Designing a minibinder against a HipA-like domain

The target is a HipA N-terminal subdomain 1 domain-containing protein from Campylobacterota, possibly just one domain of it. Its binding site combines a largely hydrophobic helical surface with loops whose backbone is open to hydrogen bonding.

Target sequence: MQRAKVFRNSIFTGLLTKLDENSYSFVYNKEYLSKDNSKAISLTFPLQEEEFTSKNLFPFFYNLLAEGKLKDIQCKELRIDKNDDFSRLLLTTKENTIGSITIEKDEI

Starting binder, 93 residues: SEEEERRRLEAALRRLRREAERAARRLYRRFRRREPAGLSELERIRAFLRELKRYMRRWLRRRFPGDEDVVDLALDEMKGPALRIIARAMGLN

Nothing here comes from an assay: every structure and every effect on binding is a model's prediction.

The binder engages mainly through its second and third helices, which meet the target's L70 and I73 and its loop from N96 to S100. Each variant is made from, and compared with, the best design so far, called the working design.

1. Predicted affinity for the G80A variant stays about the same. In helix 3, glycine makes a backbone hydrogen bond with target N63, whereas alanine rests against that residue. Binder K79 gains a hydrogen bond to the backbone of target I98, while binder D76 and E77 lose touch with target F60. These changes may cancel, and G80 stays.

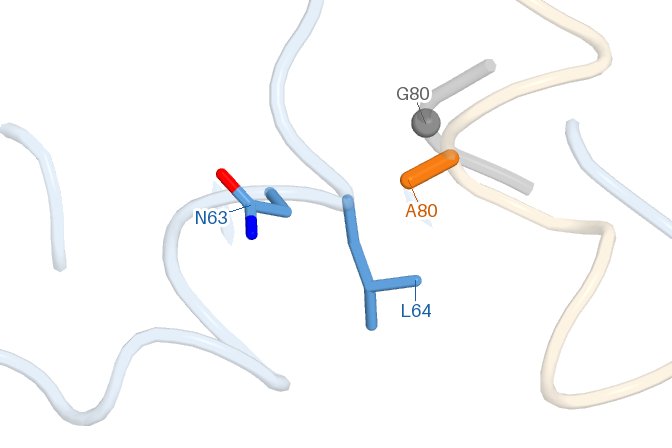
G80A near target N63 and L64, with the old side chain in gray, the new one in orange and target residues in blue. Throughout, dashed lines are the polar contacts of just the one model drawn; a bond that most other predictions lack is treated as absent in the text.

2. The D76S variant is predicted to bind the target worse. The helix 3 aspartate hydrogen-bonds to the side chain of target S100 and the backbone of S100 and I101. Of these bonds, serine keeps only that to the S100 backbone, probably because it is too short. A new salt bridge from binder R84 to target E67 apparently cannot compensate, so D76 stays.

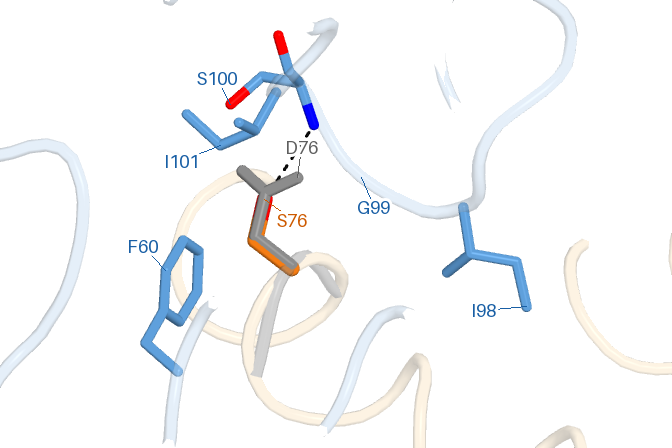
D76S with target F60 and I98 through I101.

3. L49F, in helix 2, makes the binder grip the target less well in the model. Both side chains lie against target N96 and I98, but binder L83 now loses target A66 and L70, even as binder L92 gains a backbone hydrogen bond with target K69. The rigid ring may shift how the binder sits. The substitution is dropped.

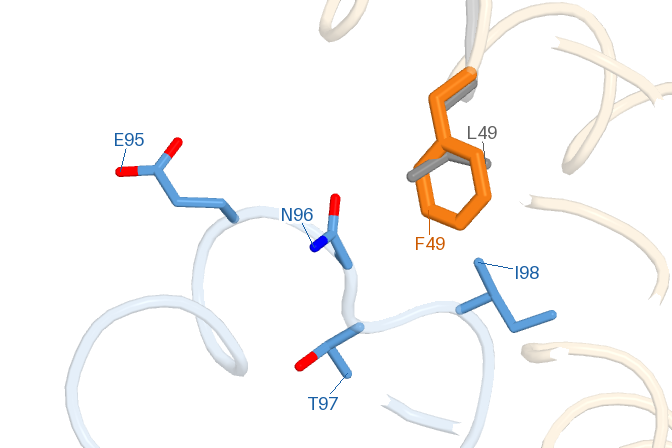
L49F beside target E95 through I98.

4. Modelled in complex with the target, the L73H variant seems a weaker binder. This helix 3 leucine touches target S42, and histidine reaches L43 as well. However, binder E77 stops packing against target L43, and binder L42 loses target Q74. The ring may disturb its neighbours, and leucine is retained.

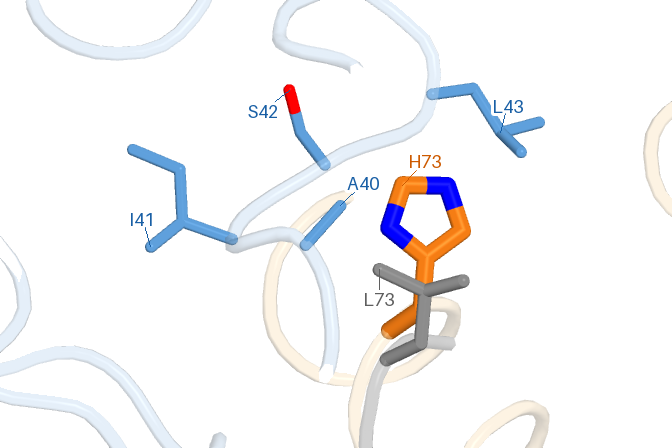
L73H beside target A40 through L43.

5. With E41P and R46E together in helix 2, the variant is predicted to bind more strongly than the working design. Proline only grazes target I73 and E77, where glutamate lay against I73. Position 46 trades a salt bridge with target E95 for a hydrogen bond to N96, and binder K53 gains one to the backbone of target I98. Better engagement of this loop may explain the gain, though neither substitution can be credited alone. Both are carried forward.

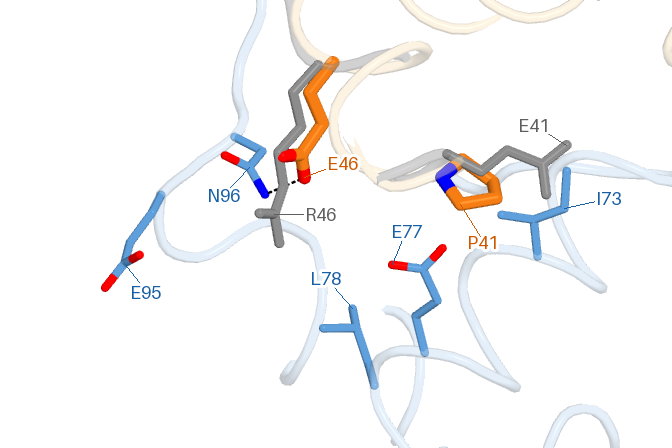
E41P and R46E with target I73, E77, L78, E95 and N96.

6. When E77N is modelled, the complex is greatly destabilized. The binder's helix 3 glutamate hydrogen-bonds to the backbone of target L43 and lies against L43 and F60. Asparagine, shorter and uncharged, makes no lasting contact with the target, which suggests that reach or charge matters in this arrangement. The glutamate stays.

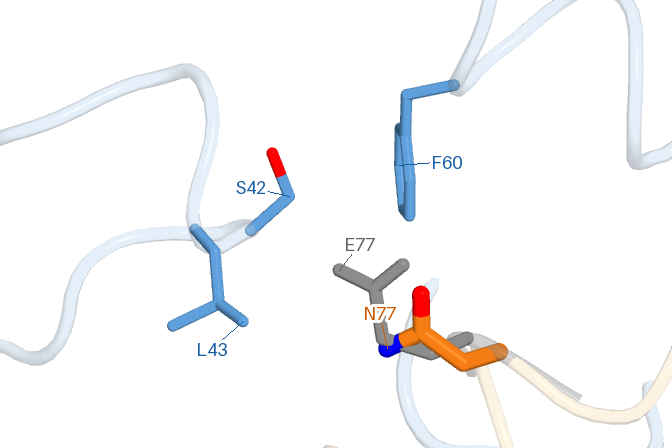
Binder substitution E77N with target S42, L43 and F60.

7. Predicted affinity for the A87M variant falls sharply. The helix 3 alanine sits against target L70, and methionine adds K69. Meanwhile binder I86 loses target L70, and binder L92 loses both L70 and I73. The larger side chain probably props apart a closely fitting patch, so alanine is kept.

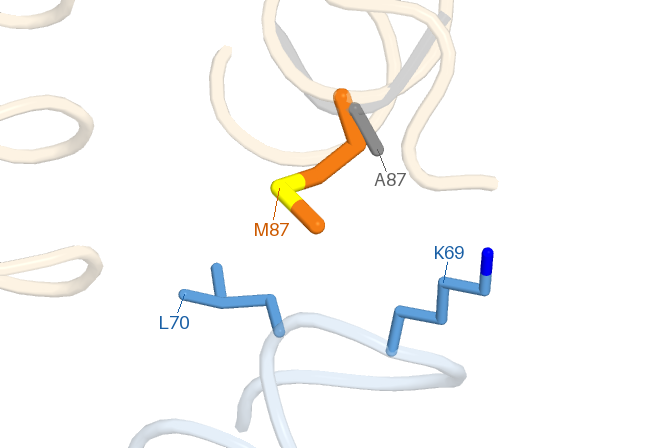
A87M against target K69 and L70.

8. The D69E variant is expected to bind the target worse. Glutamate at this helix 3 position preserves the salt bridge to target R8 and the contact with K39, and even adds a backbone hydrogen bond to R8. The contacts do not explain the decline. D69 remains.

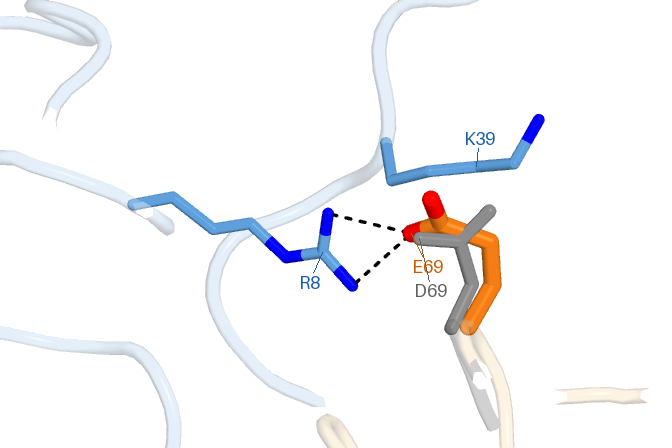
D69E with target R8 and K39.

9. K79H, in helix 3, makes the modelled binder hold the target better. Lysine touches target L64 and I98 and hydrogen-bonds to the N96 backbone. Histidine keeps that packing, adds T97, and bonds instead to the backbones of L64 and I98. Its compact ring, with two polar nitrogens, seems suited to bridging them. Binder D69 also gains a salt bridge to target K39, and binder A82 meets target I98, although binder R6 and E77 let go of target L43. H79 joins the working design.

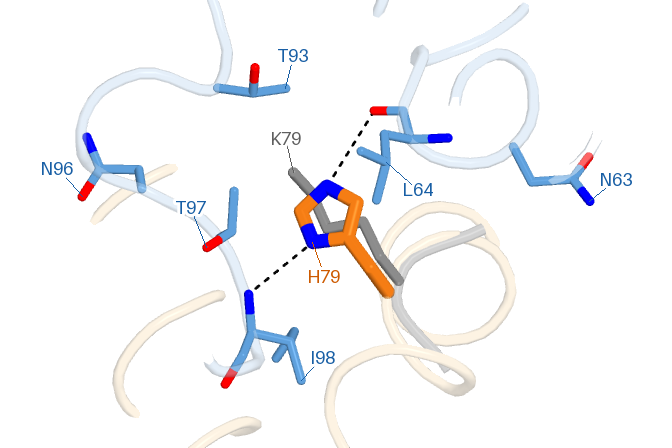
K79H among target N63, L64, N96, T97 and I98.

10. Modelled with the target, the variant combining L73Y and H79F in helix 3 appears to be a weaker binder. Tyrosine exchanges packing against target S42 and L43 for a hydrogen bond to the A40 backbone. Phenylalanine still touches target L64 and I98 but cannot hydrogen-bond to them. Either substitution could be responsible, and neither is kept.

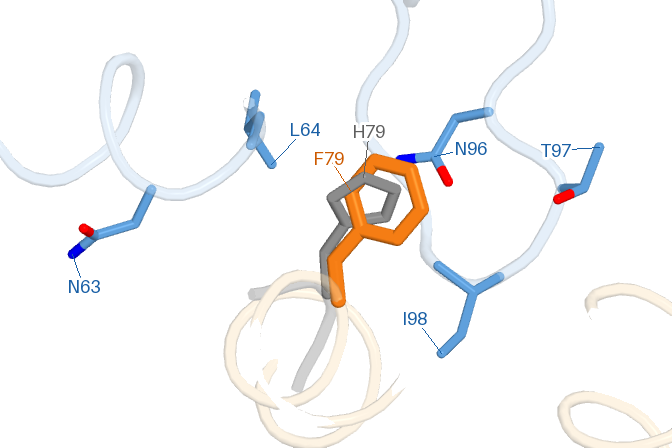
H79F among target N63, L64, N96, T97 and I98.

11. The S1G variant is computed to bind about as strongly as the working design. Neither residue at the binder's N-terminal tip has a stable contact with the target, so there is presumably little to gain or lose. S1 stays.

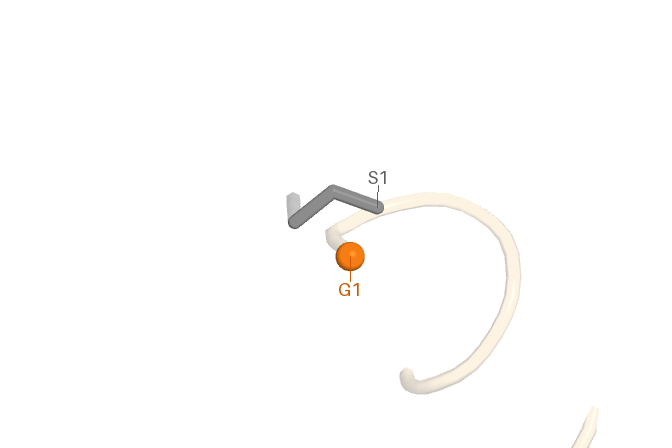
S1G, with no target residue close enough to be drawn.

12. When L49K is modelled, the complex is stabilized. Leucine in helix 2 now touches only target I98, while lysine lies along N96 and I98 and hydrogen-bonds to the N96 backbone. Binder E46 gains a backbone hydrogen bond to target N96 and binder M56 reaches target I98, though binder I86 leaves target L70. A flexible chain with a polar tip seems to suit this loop better than leucine or phenylalanine. K49 is carried forward.

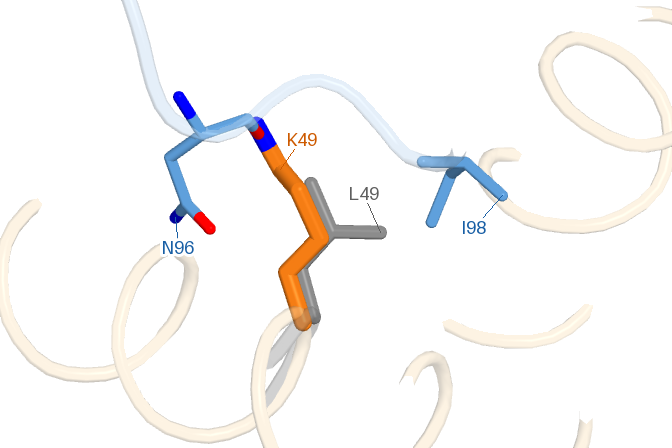
L49K beside target N96 and I98.

13. Predicted affinity for the L73I variant is essentially unchanged. Leucine touches target L43, whereas isoleucine has no persistent partner on the target. This helix 3 contact therefore looks dispensable, and the earlier histidine penalty more likely reflects what histidine introduces than what it replaces. L73 remains.

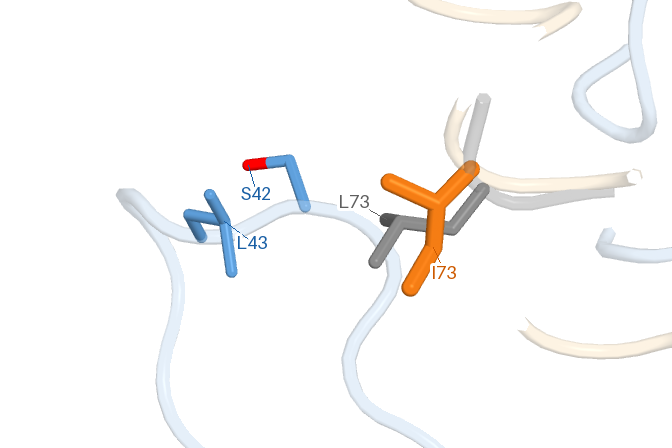
L73I near target S42 and L43.

14. The variant pairing K49Q in helix 2 with D76N in helix 3 is predicted to bind worse. Glutamine keeps the bond to the target's N96 backbone but no longer packs against that residue, and binder E46 loses a hydrogen bond to it. Asparagine preserves the hydrogen bonds to target S100 and I101. Each substitution removes a charge, which may matter, but their effects cannot be separated. Both are dropped.

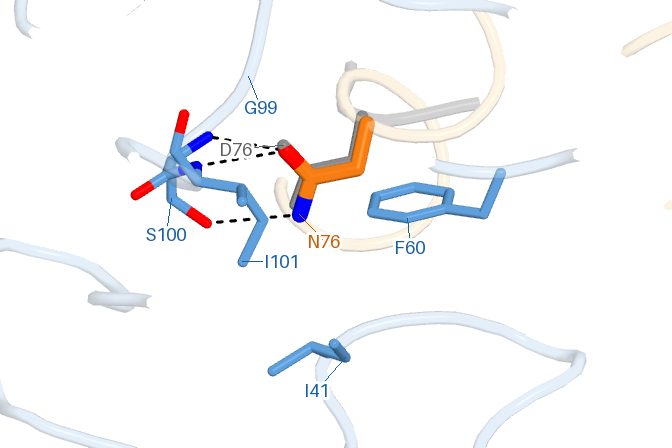
D76N with target I41, F60, G99, S100 and I101.

15. D69W makes no clear difference to predicted binding. Tryptophan gives up the salt bridge from helix 3 to target R8, still lies against K39, and hydrogen-bonds to the A40 backbone. Since glutamate keeps the bridge and fares worse, the bridge alone seems not to decide the outcome here. D69 stays.

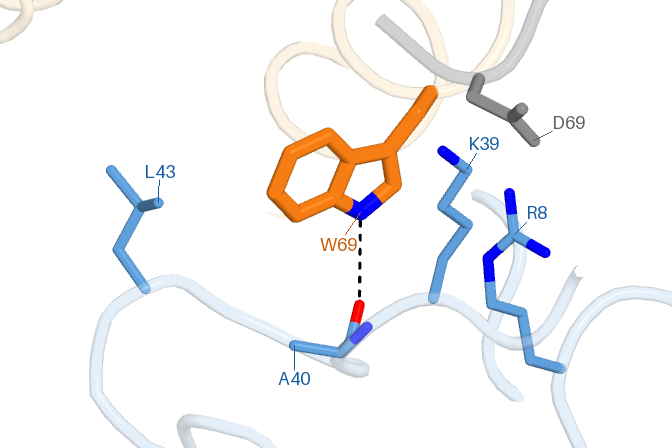
D69W with target R8, K39, A40 and L43.

16. In the modelled complex, the variant with S40T and P41E seems no different as a binder. Threonine, in the loop before helix 2, keeps serine's hydrogen bond to target E77. Glutamate touches target I73 as proline does, while binder A87 loses target L70. This hints that R46E mattered more than E41P in variant 5, though S40T clouds the comparison. Neither substitution is adopted.

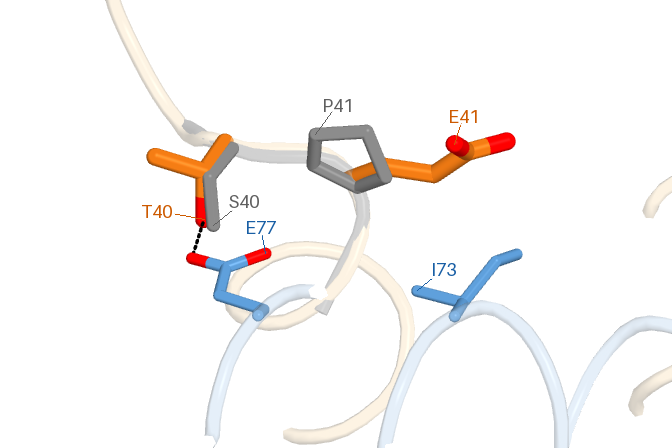
S40T and P41E with target I73 and E77.

17. The H79Y variant is predicted to bind less strongly than the working design. Tyrosine in helix 3 preserves the packing against target L64, T97 and I98 but loses histidine's hydrogen bonds to the target backbone. Binder K53 gains a bond to the backbone of target G99, apparently too little to compensate. An aromatic ring alone seems insufficient, and H79 stays.

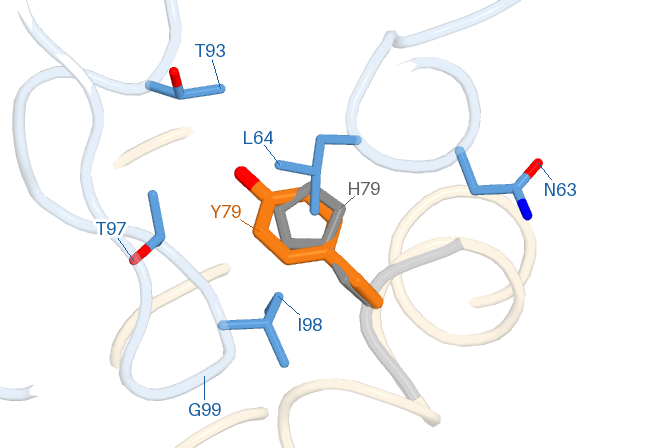
H79Y among target N63, L64, T97, I98 and G99.

The best design carries E41P, R46E, L49K and K79H. It is predicted to bind far better than the starting binder, and its interface is modelled with confidence.

Final sequence: SEEEERRRLEAALRRLRREAERAARRLYRRFRRREPAGLSPLERIEAFKRELKRYMRRWLRRRFPGDEDVVDLALDEMHGPALRIIARAMGLN

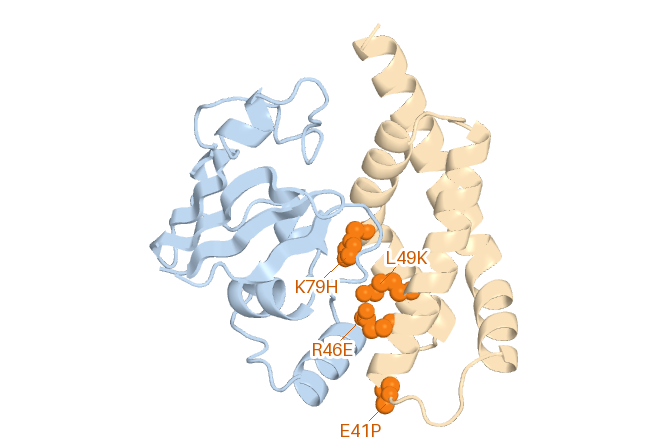
The final complex, with the target in pale blue, the binder in pale orange and side chains that differ from the start as orange spheres.

The predictions favor polar side chains that reach the backbone of the target's N96 to I101 stretch. On the binder, that means lysine at 49, aspartate at 76 and histidine at 79, which also bonds to target L64. Binder E46 and K53 add hydrogen bonds along the same stretch, while binder M56, L75 and A82 surround target I98. Against target L70 and I73, the favored design presents a close hydrophobic surface of I45, L83, L92 and a small residue at 87. Glutamate at binder position 77 is worth preserving given the large predicted cost of asparagine, although it has no stable target contact in the final model.

The predictions argue against serine at binder position 76, methionine at 87, phenylalanine at 49, histidine at 73, tyrosine at 79 and glutamate at 69. They tolerate alanine at 80, isoleucine at 73 and tryptophan at 69. Overall, they favor well-placed hydrogen bonds to the target's backbone over added bulk.